Client: The target is a winged helix-turn-helix domain-containing protein from Balneolaceae, possibly one domain of a longer chain. Folds of this family often bind DNA. The binder is an antibody Fv, with one heavy and one light variable domain. Residues are counted straight along each chain, not by an antibody scheme.

Target sequence: MNSSKKKIQIKQVLDELKQEPATSMMLSIRTGILRCNCTRYLNKLEGQGRVTVTKEDKCAVTGYTAKYYSAKPEHFPPETQSNLFGPQRCQV

Starting binder, heavy then light: VH: QVQLQESGPGLVAPSQSLSITCTVSGFSLTSYNVNWVRQPPGKGLEWLGMIWRNGDLNYNSALKSRLSISKDNSKSQVFLKMNSLHTDDTARYYCARERLPYLNYWGQGTTVTVSS VL: DIVLTQSPASLSASVGETVTITCRASGNIGIWLAWYQQKQGKSPQLLVYYVSRLADGVPSRFSGSGSGTQYSLKINSLQPDDFGSYYCQHQDDDAVTFGGGTKLEIK

The predicted pose of the binder on its target:
């Protein structure tokens, strides 16, 4: 697969996950991308921090327990407690 | 706590290469992405590129042929290299920690002047 | 690639006034917009993310709003410490883009 086609497919997967969480099989069904490629793209995107696993639950397609991935901001775990501005004097 | 500090050459001749090191502390390079941003004197911010926590790379498309970003996770260092320098590359260069989609910690920046 | 156009490029205002800075995107960017404040001689600092969420420690007189292609940063009751430059920022899948900046001068 050439880099242009791979880039398009990764974007399709990411765009789906910006709308709602999905398993690799759900993504494959929705996008038409082979499941093995969806799994590779999910591994890449998770490794980059662009997606996160929200739950492990029965897949709506297969009925087997699978990871649900998401790219929605509210689904990412909070940062370790490090204040962006640090401890502030009271007057702030 | 979280700190980023850029270290660069200060003055560089045209046509030569620029190398800047971003040394980080208070976080792991395997957990956060790092971006490079520059600012010419009196002008706005220009994104140069980034290295993702897993080592993947993206570059500003207009500069891609001249840029190289890498890191050493064990040394907590991120590297920027730019080839074929022009006087227009004179700027303050920043590294910044990202947690998508925002750059929440910035280094102080280092000024690089490209002059004969 | 998305282009961000900020306006105005510069403005002057008095302490206590309310100002609004705008950022127009060349395409729909949804919630994927942040604002940065840069005081003279300092590094940029994150001010607002996801359009309207204030970064920790940012005073509530700052507010962000917008959707689609049009976004605004509003500063109520302007303080002397607010002068400097403001940049909007978008990140899509592969690229980070900044607006051209707005310089805010306090009279």

What does the site look like?

Consultant: It is a largely basic surface with two acidic spots. On the target, K7, K11, L14 and K18 lie in helices, as do K44, E46, G47 and Q48; G49 and R50 follow in a loop, and P73 and the loop from F76 to T80 complete the patch. Heavy CDR-H2 covers K44 to R50: W52 rests on Q48 and R50, the R53 side chain H-bonds to the backbone of E46 and G47, N54 touches G47 and Q48, and D56 pairs with K44. In CDR-H3, R97, R99 and N104 gather around E79, while L100 meets R50. The light chain puts I31, W32 and Y50 against P73, and D93 and D94 near K11 and K7. Nobody has measured affinity here: the structures and the verdicts on binding are all computed predictions.

Client: Take the first variant: heavy W52A in CDR-H2, heavy R99K in CDR-H3 and light A55L in CDR-L2. How does it compare with the parent sequence?

Consultant: It scores far below the parent sequence, which stays in place. A52 still touches the target's Q48 but loses R50, probably because alanine offers much less surface than tryptophan. K99 gives up the H-bond to the P77 backbone and forms a salt bridge with E79 instead. Light L55 gains a contact with L84, and heavy L100 gains one with G49. The pose shifts, and the three effects can't be separated.

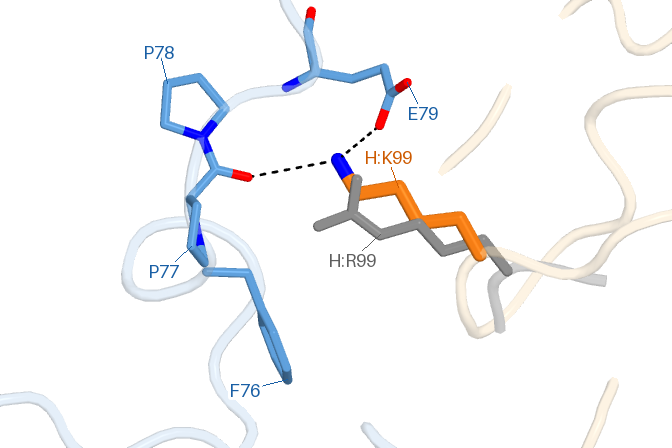
Heavy R99K near target residues F76, P77, P78 and E79, with the old side chain gray, the new one orange and the target blue. Throughout, dashed lines are the polar contacts of just the one model drawn; some don't hold up in repeat predictions, and the text doesn't count them.

Client: Next, heavy Y32N in CDR-H1, with heavy W52E and heavy R99M. What happens?

Consultant: This variant is predicted to destabilize the complex severely. The model finds no reliable placement for it, so only the parent's contacts can be discussed. There, Y32 just grazes the target's E79, W52 lies on Q48 and R50, and R99 reaches the P77 backbone and E79. Methionine has no charge to offer E79, which may contribute, but the changes come as a set.

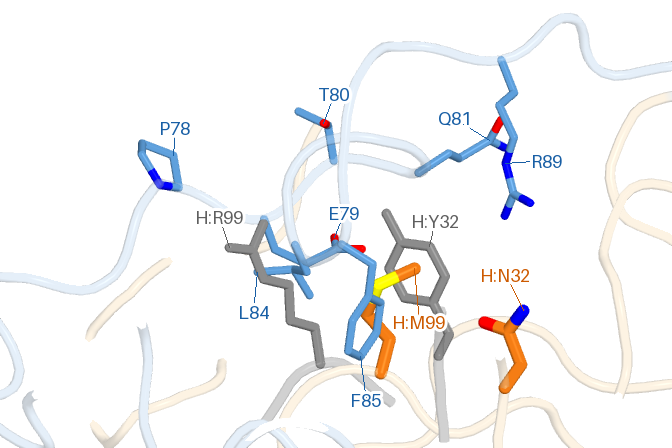
Heavy R99M and Y32N, with target residues P78, E79, T80, Q81, L84, F85 and R89 drawn.

Client: And light A55H alone, in CDR-L2?

Consultant: No real difference: it scores level with the parent sequence, which is kept. Neither A55 nor H55 makes a lasting contact with the target. A residue at the rim like this has little to gain or lose, which fits the flat result.

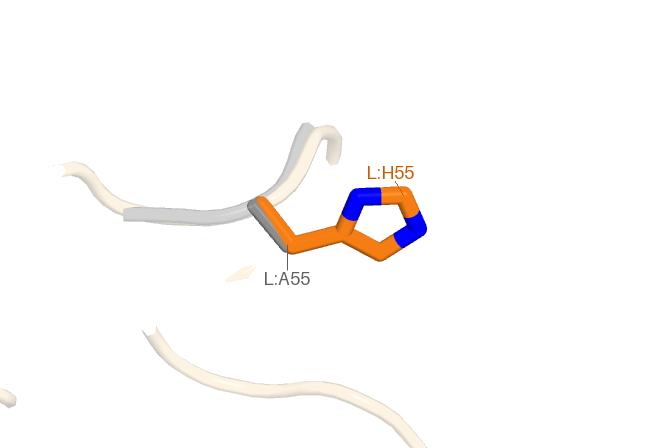
Light A55H, with the old binder laid onto the new pose and no target residue close enough to be drawn.

Client: Now heavy R53H in CDR-H2, with heavy R99M and heavy L100H in CDR-H3. Where does that land?

Consultant: Far below the parent sequence. In the parent, the R53 side chain H-bonds to the backbone of the target's E46 and G47 and lies over Q48 and G49; L100 rests on R50. The variant's pose is too uncertain to show what replaces these contacts. Histidine is shorter than arginine and may not reach as far, though R99M and L100H could be equally to blame.

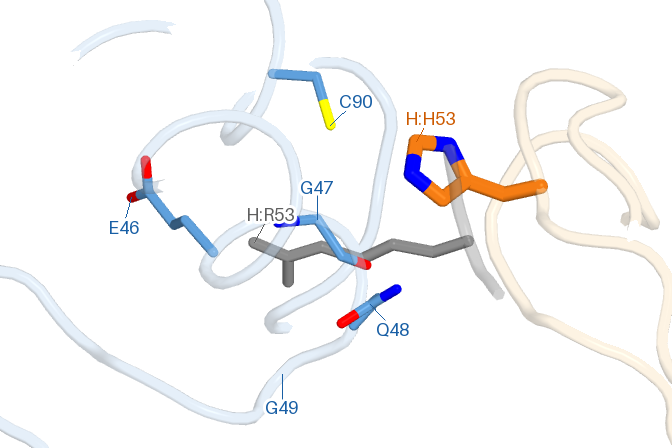
Heavy R53H near target residues E46, G47, Q48, G49 and C90.

Client: What if both CDR-H3 arginines become leucine, heavy R97L and heavy R99L, alongside light A55S?

Consultant: The variant scores below the parent sequence, a plain loss though not among the heaviest. R97 gives up its salt bridge with the target's E79, and L97 finds no partner. L99 turns to Q81 and L84 instead of P77 and E79. As the pose shifts, heavy N104 also loses its H-bond to E79, while heavy V2 meets F85 and L100 meets G49. The likely reason is that leucine can't answer E79's negative charge. Light S55, like A55, stays clear of the target.

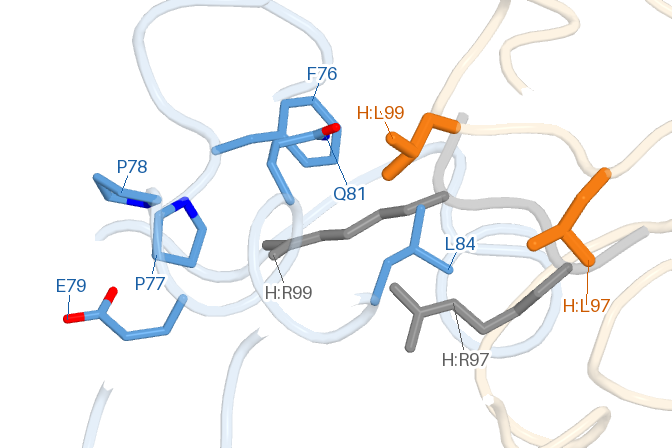
Heavy R99L and R97L, with target residues F76, P77, P78, E79, Q81 and L84 drawn.

Client: Consider heavy R53D, heavy L100G and light D56E together.

Consultant: The trio is predicted to destabilize the complex by a wide margin. R53 works beside the target's E46, so an aspartate there probably brings like charges together. L100G also removes the side chain that rests on R50. Light D56 touches nothing in the parent, so it is the less obvious suspect. With no dependable pose for the variant, the blame stays shared.

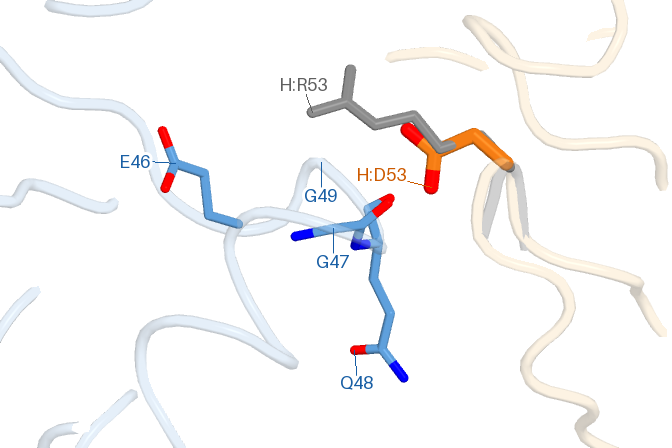
Heavy R53D laid onto the parent's pose, near target residues E46, G47, Q48 and G49.

Client: How about heavy Y32F, heavy N54W and heavy N104I?

Consultant: Again far below the parent sequence, and again without a pose to trust. N54 sits against the target's G47 and Q48, and N104 H-bonds to E79. Isoleucine's side chain can't form that H-bond, a plausible part of the loss. Y32 only brushes E79 to begin with. No single change can be charged with the result.

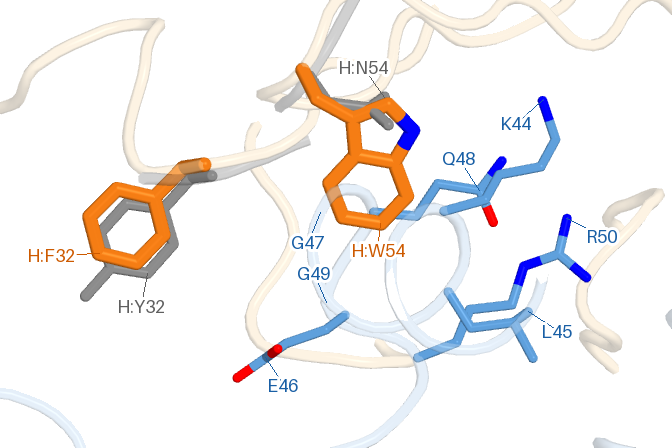
Heavy N54W and Y32F laid onto the parent's pose, with target residues K44 to R50 drawn.

Client: Then heavy W52T, heavy N54Y and light W32V, the last in CDR-L1?

Consultant: A large predicted loss. Two of these positions hold broad aromatic contacts in the parent: heavy W52 on the target's Q48 and R50, and light W32 on K18 and P73. Threonine and valine are much smaller, so lost surface is a reasonable inference. N54Y changes the G47 and Q48 contact at the same time, and the variant's own pose is unresolved.

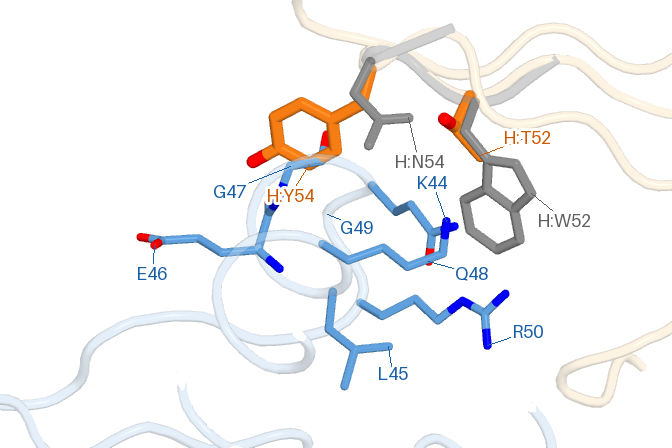
Heavy N54Y and W52T laid onto the parent's pose, with target residues K44 to R50 drawn.

Client: Heavy D56N in CDR-H2, heavy N104Y in CDR-H3 and light D56G in CDR-L2: what do they do together?

Consultant: They score far below the parent sequence. Heavy D56 forms a salt bridge with the target's K44 and an H-bond to Q48; asparagine is neutral, so the charge pairing should go. N104Y alters the residue that H-bonds to E79, while light D56 has no contact to lose. The predicted structure is too unsure to divide the loss among them.

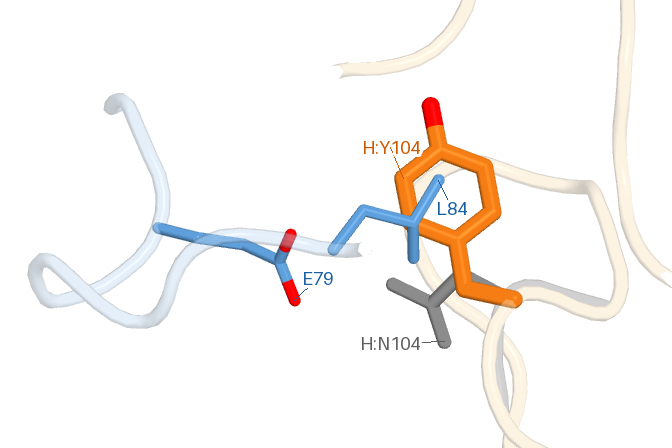
Heavy N104Y laid onto the parent's pose, near target residues E79 and L84.

Client: Heavy W52F, by itself?

Consultant: It scores above the parent sequence, a clear gain, so F52 is carried forward. F52 touches the same two target residues as W52 did, Q48 and R50, while the pose shifts. Phenylalanine keeps an aromatic face in a smaller side chain, which may suit this spot better, though the contacts alone don't show why.

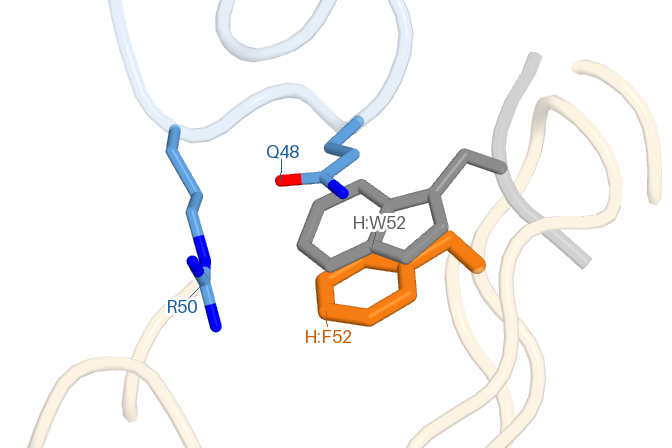
Heavy W52F near target residues Q48 and R50.

Client: With F52 in the parent sequence, what does light D93S in CDR-L3 do?

Consultant: It is predicted to stabilize the complex, another clear gain, and S93 joins the parent sequence. D93 lies against the target's K11, and its backbone H-bonds to R50; S93 does both as well. Serine gives up a negative charge beside a lysine, which would normally look costly. The pose moves a little, but the listed contacts don't explain the improvement.

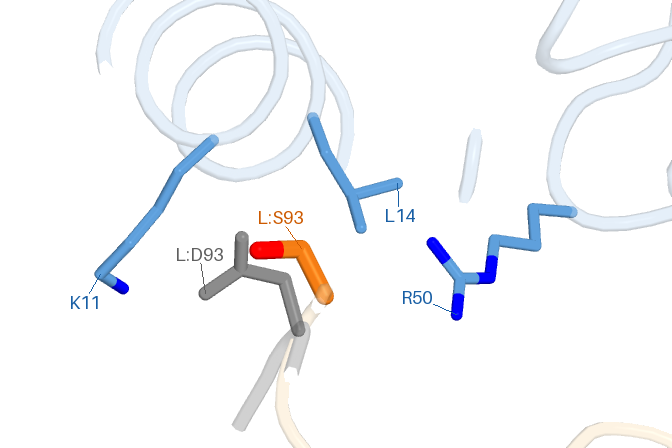
Light D93S near target residues K11, L14 and R50.

Client: Light Q91E, also in CDR-L3?

Consultant: No meaningful change in score, so the parent sequence stands. Q91 only skims the target's K18 and R50, whereas E91 forms a salt bridge with R50, as opposite charges can. Meanwhile heavy R53 loses its contact with G49. That loss may offset the new pairing, but this is only a guess.

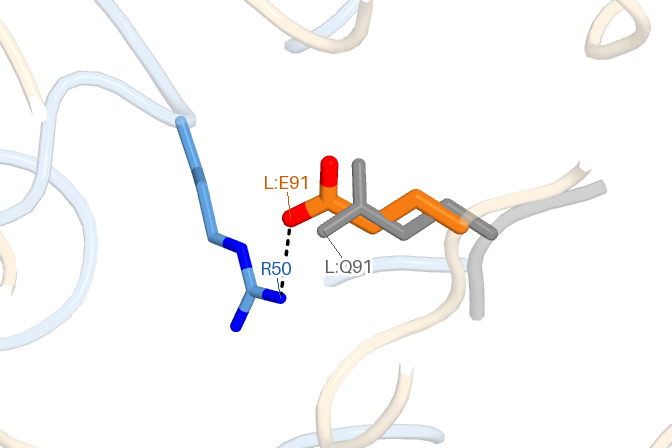
Light Q91E near target residue R50.

Client: Light S52K, in CDR-L2?

Consultant: It comes out even with the parent sequence, which is retained. Neither serine nor lysine at this position keeps a contact with the target, even though the pose shifts. The absence of a partner on either side fits the neutral result.

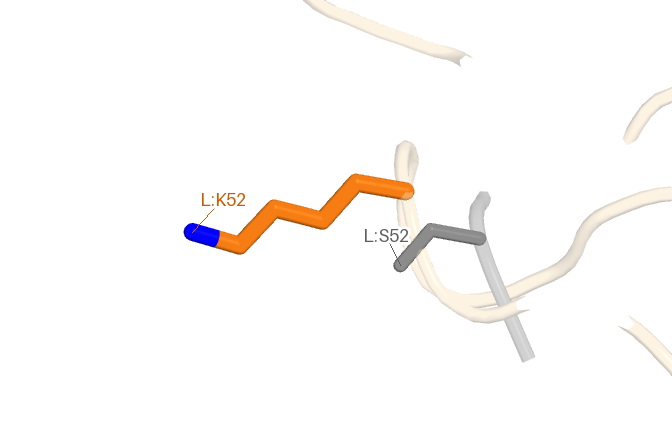
Light S52K, with no target residue close enough to be drawn.

Client: And its neighbor, light R53N?

Consultant: Also a tie, and the parent sequence is unchanged. Light R53 has no lasting contact with the target, and N53 has none either. Removing a positive charge here appears to cost nothing, presumably because that charge has no partner.

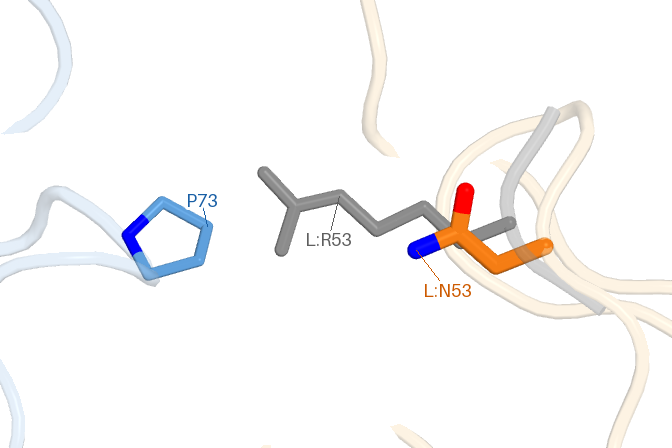
Light R53N, with target residue P73 drawn.

Client: Now three at once: heavy F52Y, heavy E98D and light S93Y.

Consultant: The variant performs about as well as the parent sequence and doesn't replace it. Y52 keeps the contacts with the target's Q48 and R50 and adds an H-bond to R50. Y93 spreads over I10, L14, L45, Q48 and R50, adds an H-bond to Q48 and keeps the backbone one to R50, but no longer rests on K11. D98, like E98, touches nothing. More contacts do not bring a better score here, and the contacts don't say why.

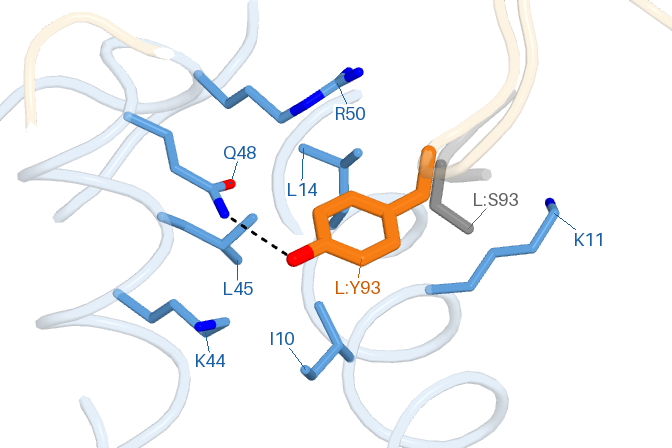
Light S93Y, with target residues I10, K11, L14, K44, L45, Q48 and R50 drawn.

Client: Heavy N54G, heavy R99E and heavy N104V?

Consultant: This set scores far below the parent sequence. G54 barely meets the target's G47 and loses Q48, E99 drops every contact R99 had with P77 and E79, and V104 has no partner. Heavy R53 also lets go of Q48 and G49. New salt bridges, heavy E98 with R50 and light D92 with K11, don't rescue it. Placing a glutamate near E79 probably causes repulsion, though the other two changes may matter as much.

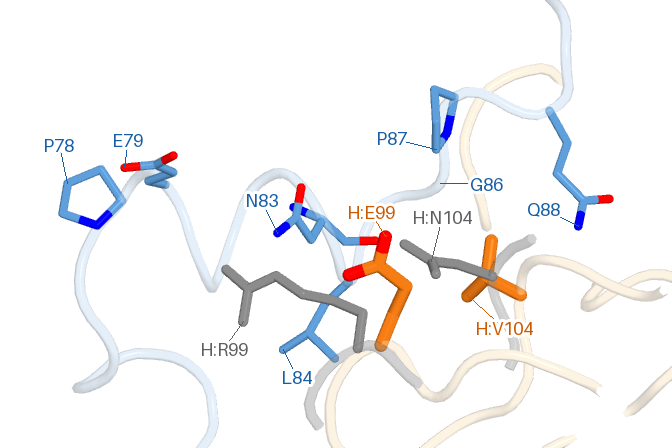
Heavy R99E and N104V, with target residues P78, E79, N83, L84, G86, P87 and Q88 drawn.

Client: What about heavy P101S in CDR-H3, combined with light R53N and light Q91E?

Consultant: The combination scores above the parent sequence, a clear improvement, and all three changes are carried forward. Oddly, the contacts hardly advertise it. S101 and N53 don't touch the target, and E91 only skims K18 and R50. Heavy N33 loses an H-bond to the Q48 backbone, and heavy R99 loses its salt bridge with E79. R53N and Q91E are each neutral alone, so P101S may matter, or the three may work together; P101S has no test of its own.

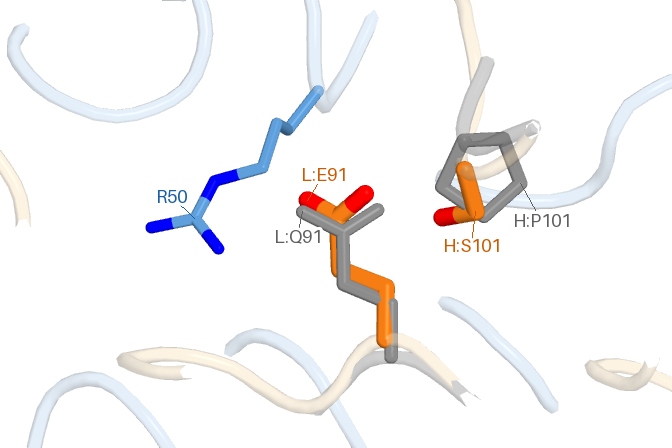
Light Q91E and heavy P101S, with target residue R50 drawn.

Client: On that updated parent sequence, heavy N33S, heavy N54G and heavy N104W?

Consultant: They are predicted to destabilize the complex strongly, so the parent sequence holds. S33 grazes the target's Q48 much as N33 does. G54 loses Q48 and nearly all of its hold on G47, likely because glycine has no side chain to offer, and W104 loses the H-bond to E79. Heavy R99 also loses the P77 backbone, and light W32 loses P73. Light E91 gains a salt bridge with R50, but that doesn't compensate.

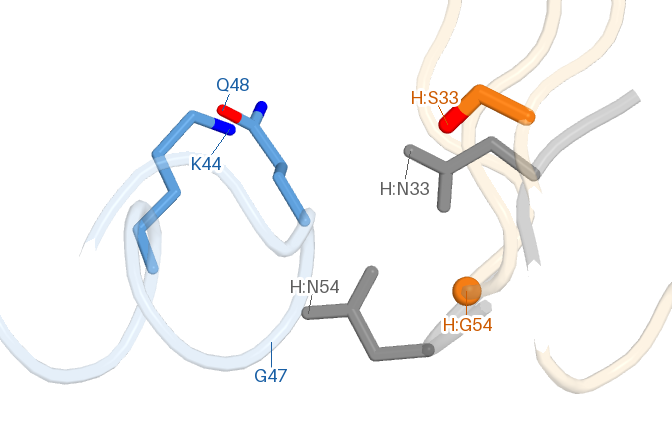
Heavy N54G and N33S near target residues K44, G47 and Q48.

Client: Which sequence is the overall best, then?

Consultant: The parent sequence from that last comparison. It differs from the start by heavy W52F and P101S and light R53N, Q91E and D93S, and it scores far above the start, with a confidently predicted interface.

Best binder, heavy then light: VH: QVQLQESGPGLVAPSQSLSITCTVSGFSLTSYNVNWVRQPPGKGLEWLGMIFRNGDLNYNSALKSRLSISKDNSKSQVFLKMNSLHTDDTARYYCARERLSYLNYWGQGTTVTVSS VL: DIVLTQSPASLSASVGETVTITCRASGNIGIWLAWYQQKQGKSPQLLVYYVSNLADGVPSRFSGSGSGTQYSLKINSLQPDDFGSYYCQHEDSDAVTFGGGTKLEIK

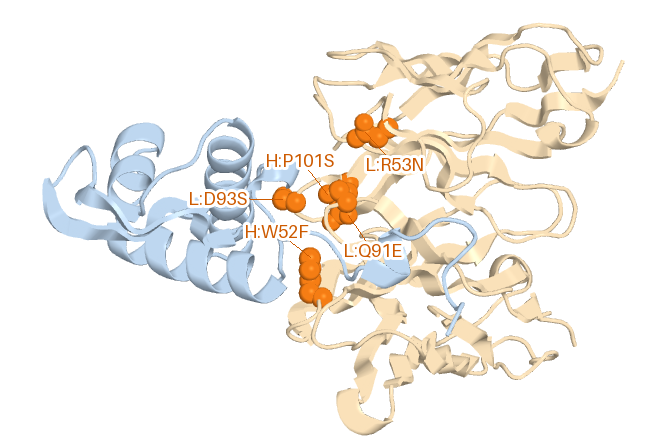
The whole final complex, target pale blue and binder pale orange, with the side chains that differ from the start as orange spheres.

Client: What does this target want from a binder?

Consultant: The predictions favor an aromatic side chain at heavy 52, over the target's Q48 and R50. Phenylalanine beats tryptophan in a direct comparison, and tyrosine is tolerated in a mixed variant; alanine, glutamate and threonine appear only in variants that fail badly.

Around it, they favor long, positive R53 for the E46 and G47 backbone, small, polar N54 against G47 and Q48, and negative D56 for K44. In CDR-H3, they favor positive R97 and R99 near E79 and P77, N104 to H-bond with E79, and a hydrophobic L100, which rests on F76 in the final model. Every replacement tried at these positions belongs to a losing combination, so the case for each is suggestive, not isolated.

On the light chain, I31, W32 and Y50 form a hydrophobic and aromatic group around P73. Only W32 is varied, within a losing set. D92 pairs with K11, and serine is favored over aspartate at 93. Light 52, 53 and 55 look permissive when changed alone, so they offer room but little leverage.

What to avoid, on these predictions, is negative charge facing E46 or E79, loss of the polar groups that meet E79, and shrinking the aromatic at heavy 52 to a small side chain. Nor is a longer contact list a promise of a better score: some added contacts bring nothing, and two of the gains come with no new contact to explain them.